The starting design is a 94-residue minibinder with four strands and two helices, set against an AA1-like domain-containing protein from Dothideomycetes. No binding has been measured, and every structure and outcome here is a computed prediction.

Target: MHYLTFTALLLPALSFASPLTARQNPACTPTSYDITDYVYTETTDTANPDADSAHINFSFSSHFVVGAPVVDPAQGSVSCDANSSDGSGGSVPNENECSSGRRNFYFALRGPQERADFQLIHSWQCEGHEWMSSTPHRVDPLNCSDSTEGTVTTRTCTGGPDTFAPQNVRQICSTPTCP

Starting binder: MLKIEFVRITVEYEDDDGNIREKVVILLIDEDDDDLEELIRRAIRVALKRVFPNEFSDDDDADYALREFGVKEMEFDIFYESGYKITIKMEVEQ

The predicted pose of the binder on its target:
Amino acid sequence: MHYLTFTALLLPALSFASPLTARQNPACTPTSYDITDYVYTETTDTANPDADSAHINFSFSSHFVVGAPVVDPAQGSVSCDANSSDGSGGSVPNENECSSGRRNFYFALRGPQERADFQLIHSWQCEGHEWMSSTPHRVDPLNCSDSTEGTVTTRTCTGGPDTFAPQNVRQICSTPTCP
Amino acid sequence: MLKIEFVRITVEYEDDDGNIREKVVILLIDEDDDDLEELIRRAIRVALKRVFPNEFSDDDDADYALREFGVKEMEFDIFYESGYKITIKMEVEQ
Repeated sequence: MHYLTFTALLLPALSFASPLTARQNPACTPTSYDITDYVYTETTDTANPDADSAHINFSFSSHFVVGAPVVDPAQGSVSCDANSSDGSGGSVPNENECSSGRRNFYFALRGPQERADFQLIHSWQCEGHEWMSSTPHRVDPLNCSDSTEGTVTTRTCTGGPDTFAPQNVRQICSTPTCP
Repeated sequence: MLKIEFVRITVEYEDDDGNIREKVVILLIDEDDDDLEELIRRAIRVALKRVFPNEFSDDDDADYALREFGVKEMEFDIFYESGYKITIKMEVEQ
């Protein structure tokens, strides 16, 4: 198909509007991310709204080229949870670290908690240097169902698997330009 | 100077049981940055609201709240889109 021949040959085929610089080592950039087993569960009780609860659960993994000189616990998959606390009215925390700890992977909500719209912050080591990505990603579509027993309704939404690209990948350093 | 992408605020505080707790707050920067001092003042208030949502309101004095809520320190990691990172630490004096 040659629909985009003018744009593909001159502009979009030659480059993407990615801030890749000479400071980025291609082996230090993840080739893809996966989110799997996404589940959002919300329980509401019209007779006892203070008992409302919600949970976000998913797995995250990162992938690099074979032989990449990286140290990244998320290559082995990490589990992520955001759980409402008693008395929160079903609100989950906005910021949540995952099983490998906040120095490796954590996420923040970009909107209402049920929307599955996240800012994913991933940090790893490559060739002895700290690297980071900051990737907005929404798990979509979600398949939702409700189950009601008495005054209690449980809504369960599932999504994924999603495979997507990291964004805003860069080496982190304490000088305006990295050595 | 390049654009700031976000601030990561690490809040260390003593809870009601006397245990030291640590929470991370993320402030995403959607618009062009003001000066750094204004950003840190905003980040303190955002962190207080996020960590103590039932105790801190928009009308409260942040300096008083820091002592009242047992905050020991906040550490601000300011991440620029370029990869430049500045770390500022604020200790709460008793």

On the binder's first strand, E5 hydrogen-bonds to target S134 and forms a salt bridge with R170, F6 rests on target I121 and M132, and R8 lies against target Y106. On the second, E22 and V24 meet target R102, I26 sits on target E95 and Y106, and L28 touches target Q119. Binder R50, in the first helix, pairs with target E95. Toward the target's C-terminus, binder F79 covers M132 and I172, binder G83 and K85 make backbone hydrogen bonds with C173, and binder Y84 lies along S174 to P176.

Each mutant is built on the reference, the best design so far, and compared with it. Mutations are always in the binder.

E5->D shortens the first-strand acid that reaches target S134 and R170. The predicted affinity is flagged as up. D5 keeps the salt bridge with R170, though the hydrogen bond to S134 is absent here. The shorter side chain may hold the charge pair with less flexibility to give up. This mutant becomes the reference.

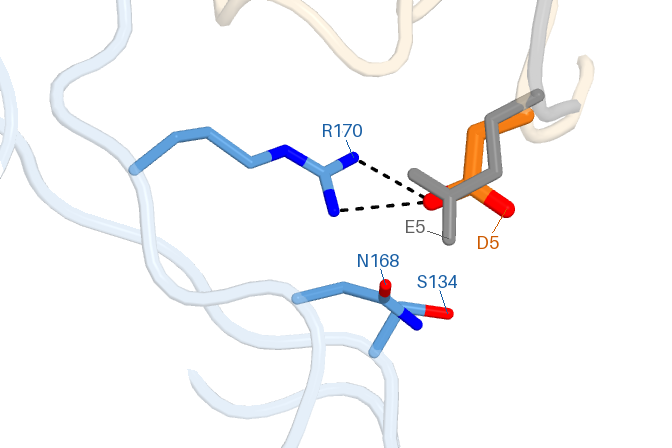
E5->D near target S134, N168 and R170, with the old side chain in gray, the new one in orange and target residues in blue. Throughout, dashed lines are the polar contacts of just the one model drawn; the text goes by what most predictions agree on, which may be fewer bonds.

V25->N puts a polar amide in place of a second-strand valine that leans on target E95. The mutation compromises predicted affinity. N25 only grazes E95, and a hydrogen bond appearing between binder D5 and target S134 does not make up the difference. Valine probably serves both as a packing surface and as a better strand former than asparagine. V25 stays.

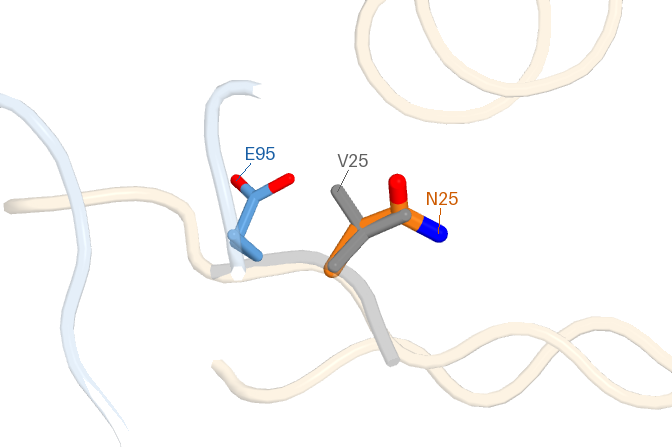
V25->N beside target E95.

R8->E reverses the charge of a first-strand residue that, in the reference, only brushes target R102, Y106 and M132. Computed against the reference, the outcome is positive for binding. E8 forms a salt bridge with R102 and a hydrogen bond to Y106. Binder E22 gives up its own bridge to R102, and binder D5 gains the hydrogen bond to S134. The likely benefit is that a positive charge near the target's arginine has become a complementary one. The reference now carries D5 and E8.

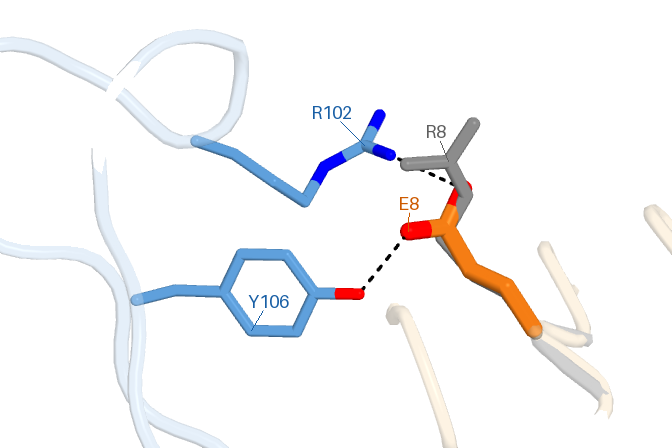
R8->E with target R102 and Y106, the old binder overlaid on the new pose.

F6->V trims the first-strand aromatic that rests on target I121 and M132. It would seem from the prediction that this leaves affinity far lower. V6 scarcely reaches I121, the pose moves, and binder D5 loses its bond to target S134 while E8 loses both R102 and Y106. The ring apparently fills a hydrophobic patch that valine cannot span, and in doing so positions the polar residues on either side. F6 stays.

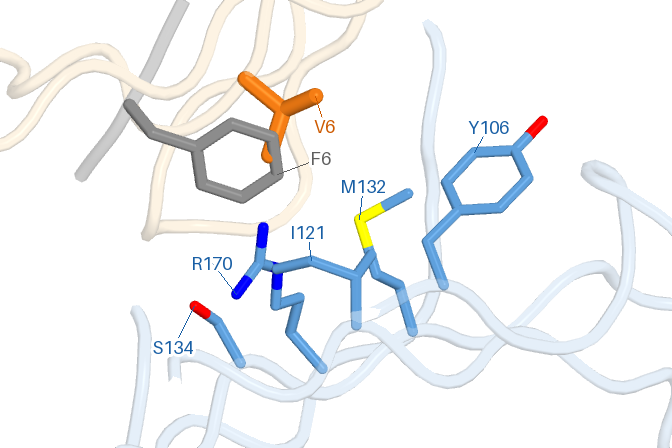
F6->V among target Y106, I121, M132, S134 and R170.

T10->I modifies the first strand where threonine makes only glancing contact with target R102. Predicted affinity holds steady. I10 settles against R102 and the pose shifts, but extra nonpolar contact with a flexible, charged side chain seems to be worth little. The reference is unchanged.

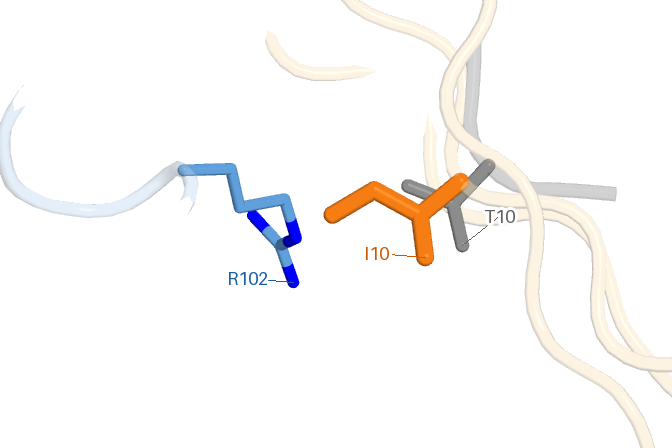
T10->I next to target R102.

V92->W places a large aromatic on the fourth strand, where valine just reaches target Y3. The predicted affinity is flagged as flat. W92 finds no lasting contact with the target, which suggests that there is no pocket here to reward the bulk. The mutation is not kept.

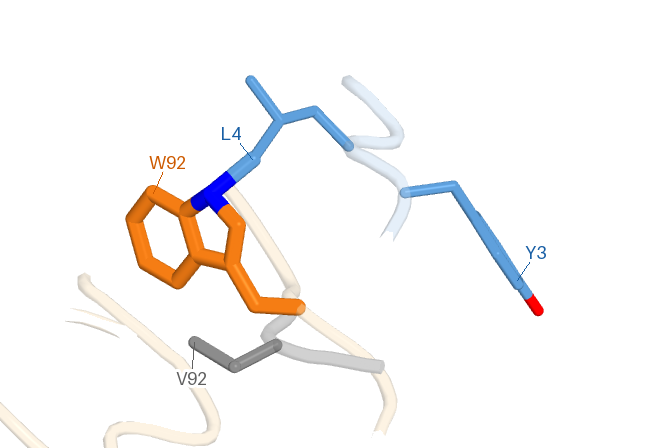
V92->W near target Y3 and L4.

R67->K exchanges one base for another in the second helix, where arginine lies against target Y3. The mutation spares predicted affinity. K67 has no steady partner on the target. A flat guanidinium group suits an aromatic ring, but this pairing appears to contribute little. R67 remains.

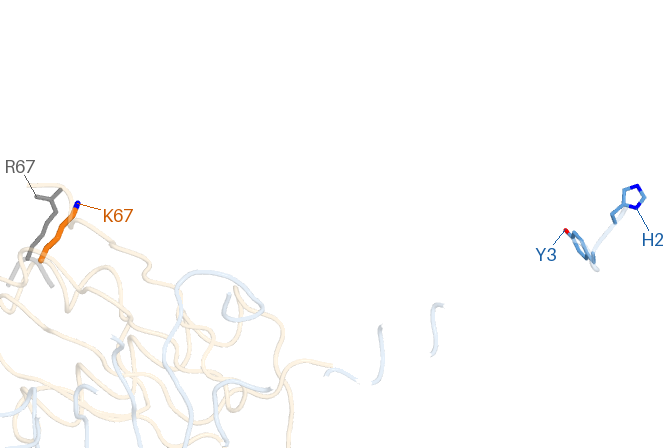
R67->K near target H2 and Y3.

E81->W replaces a loop acid that lightly touches target R170. Computed against the reference, the outcome is flat for binding. The pose shifts, and W81 is just as marginal a neighbour to R170. Neither charge nor ring seems close enough to engage the arginine, and the reference stands.

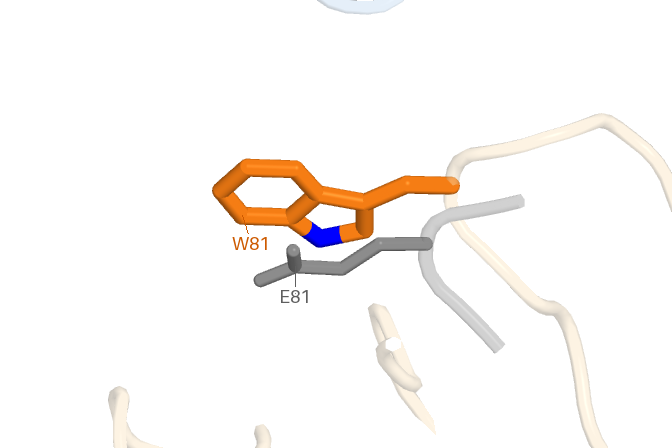
E81->W, with no target residue near enough to be drawn.

L28->S swaps a second-strand leucine that sits on target Q119 for a small polar residue. The prediction appears to leave affinity lower. S28 makes no steady contact, the pose moves, and binder D5 loses its hydrogen bond to target S134. Although glutamine is polar, its methylenes offer a packing surface, which serine is probably too short to reach. L28 stays.

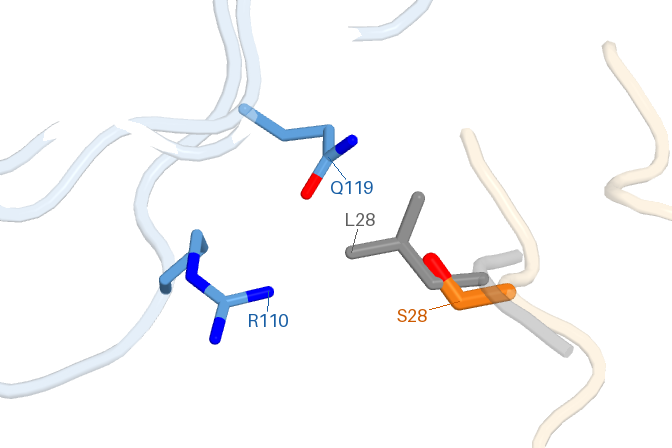
L28->S near target R110 and Q119.

L66->Q makes the second helix more polar at a leucine that skims target L4. Predicted affinity holds steady. Q66 has no persistent target contact and the pose shifts, so the slight contact between the leucines was probably adding little. The mutation is set aside.

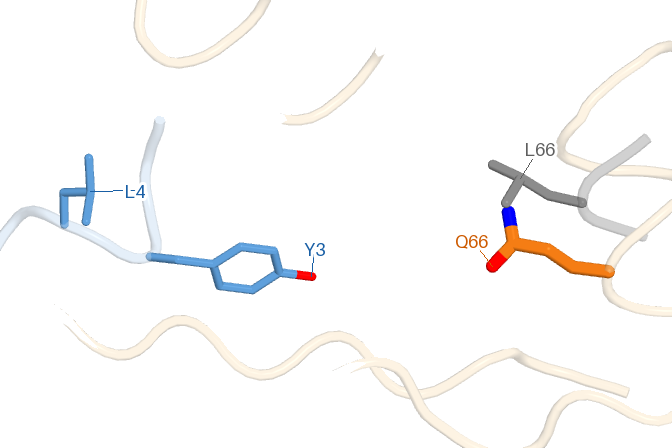
L66->Q near target Y3 and L4.

E22->M removes a second-strand charge that now only grazes target R102. The predicted affinity flag reads flat. M22 makes no steady contact, and the pose moves. With binder E8 supplying the reference's salt bridge to R102, this acid looks dispensable, but methionine offers no gain and E22 remains.

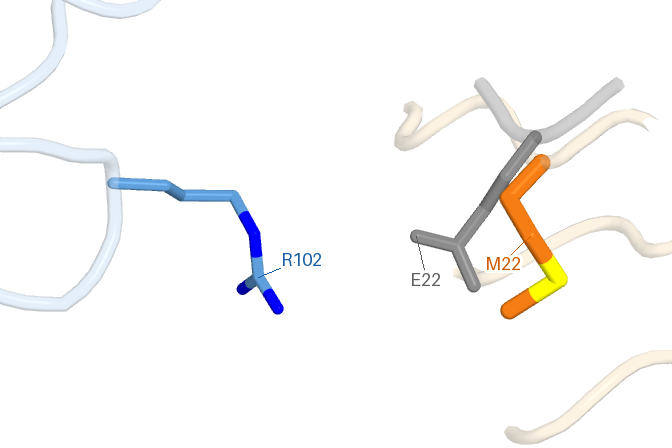
E22->M near target R102.

G83->P puts a rigid ring into the fourth strand, where glycine makes a backbone hydrogen bond with target C173. The mutation severely compromises predicted affinity. P83 retains a backbone bond to C173 and touches target C178. In the shifted pose, binder I26 also reaches target A108, and binder Y80 gains a backbone hydrogen bond to target R170. These added contacts do not explain the loss. The site may need glycine's small size or its freedom of backbone angle. G83 stays.

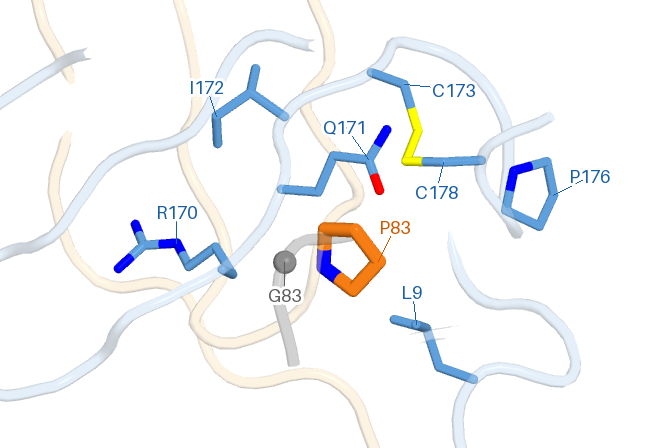
G83->P beside target R170 to C173, with L9, P176 and C178 also drawn.

I40->M changes a first-helix residue that packs against the target's F6. Computed against the reference, the outcome is flat for binding. M40 meets the same ring, so either hydrophobic side chain seems adequate. The reference keeps I40.

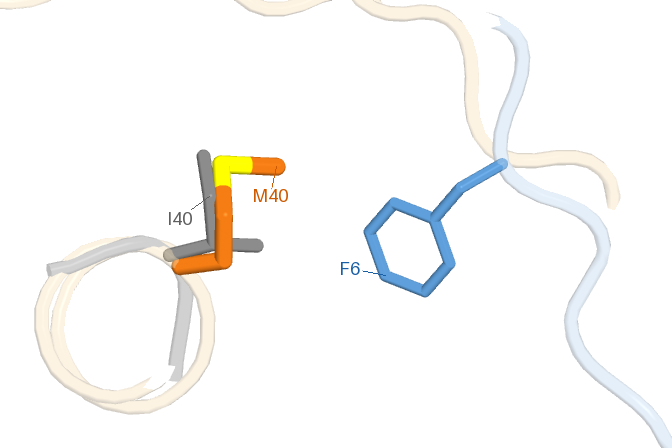
I40->M against target F6.

M90->F stiffens and enlarges a fourth-strand side chain lying on target L4 and F6. It would seem that predicted affinity is left where it was. F90 holds no steady target contact, and the lack of a penalty suggests that packing on the target's N-terminal stretch matters little. M90 remains.

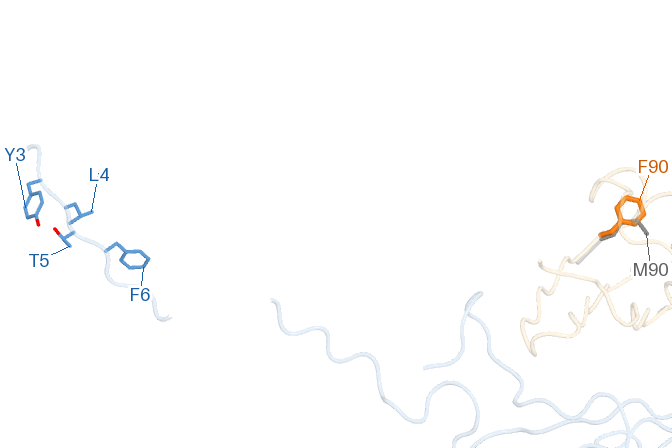
M90->F near target Y3, L4, T5 and F6.

D63->E lengthens a second-helix acid that is only just in touch with target L4. Predicted affinity holds steady. The pose shifts and E63 has no regular partner. A carboxylate has little to offer a leucine at either length, which may explain the indifference. The mutation is not carried forward.

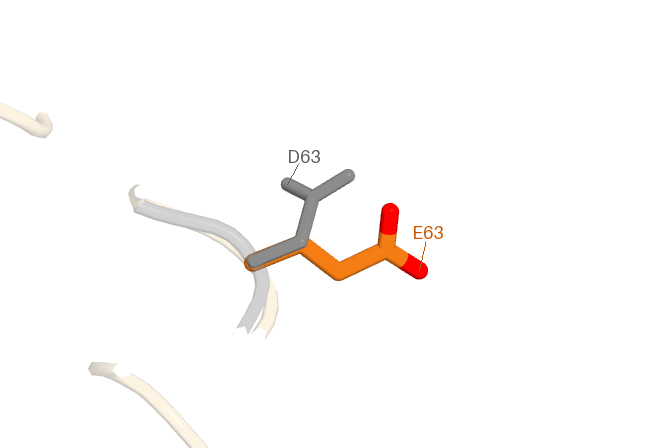
D63->E, with the old binder overlaid on the new pose and no target residue near enough to be drawn.

G83->S adds a small polar side chain to the glycine whose backbone bonds to target C173. The predicted affinity is flagged as sharply down. The mutant yields no trustworthy pose, so its contacts cannot be read. Since both serine and proline are costly, the likeliest inference is that this position needs the room or the backbone shape that glycine allows. G83 stays.

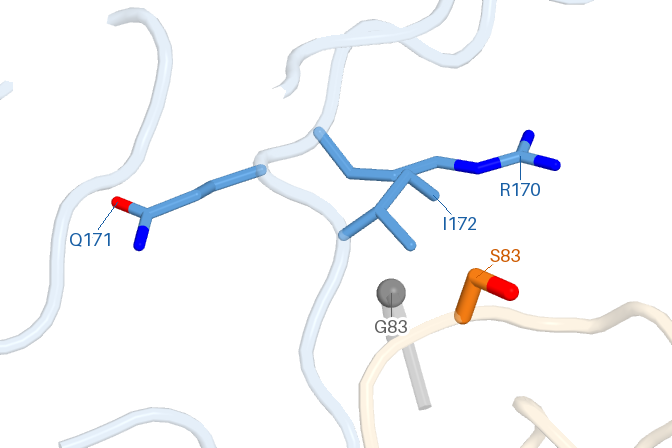
G83->S near target R170, Q171 and I172, with the mutant overlaid on the earlier design's pose.

E91->K reverses the charge of a fourth-strand residue whose backbone hydrogen-bonds to target T5. The mutation spares predicted affinity. K91 keeps no steady target contact, while binder F6 picks up target S134 and binder E22 regains its salt bridge with target R102. These changes may offset one another, or the bond to T5 may simply count for little. The reference stands.

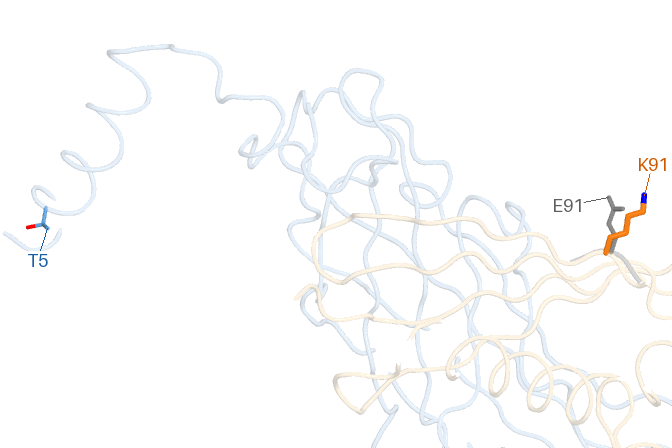
E91->K beside target T5.

The best design overall carries E5->D and R8->E. It is predicted to bind far better than the starting design, and its modelled interface is a confident one.

Final binder: MLKIDFVEITVEYEDDDGNIREKVVILLIDEDDDDLEELIRRAIRVALKRVFPNEFSDDDDADYALREFGVKEMEFDIFYESGYKITIKMEVEQ

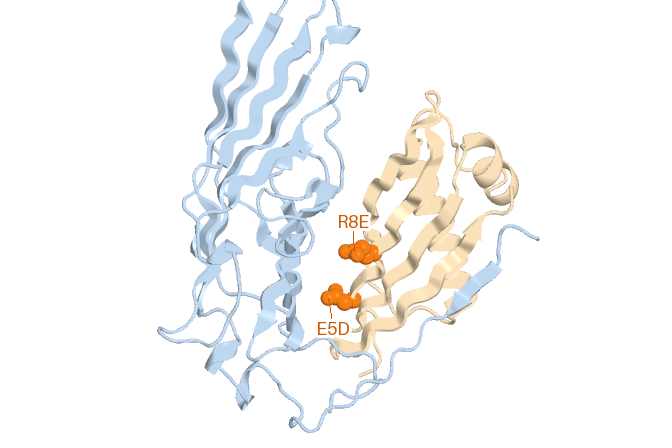
The whole final complex, with the target in pale blue, the binder in pale orange and the side chains that differ from the start as orange spheres.

For this target, the predictions favor a large hydrophobic residue flanked by acids on the binder's first strand. F6 covers target I121 and M132, the short acid D5 meets target R170 and S134, and E8 meets target R102 and Y106. On the second strand they favor nonpolar side chains, with V25 near target E95 and L28 on target Q119. They also strongly favor glycine at binder position 83, where the backbone pairs with target C173. Binder V24, I26, R50, F79, Y84 and K85 keep their contacts from start to finish, but their side-chain preferences are untested.

The changes to avoid, as modelled, are shrinking binder F6, putting small polar residues at 25 or 28, returning arginine to position 8 and replacing G83. The substitutions tried at binder positions 10, 22 and 81, and at 40, 63, 66, 67 and 90 to 92 facing the target's N-terminus, are tolerated without gain. Predicted affinity benefits most from well-placed acids facing the target's arginines, with the hydrophobic packing and the glycine left intact.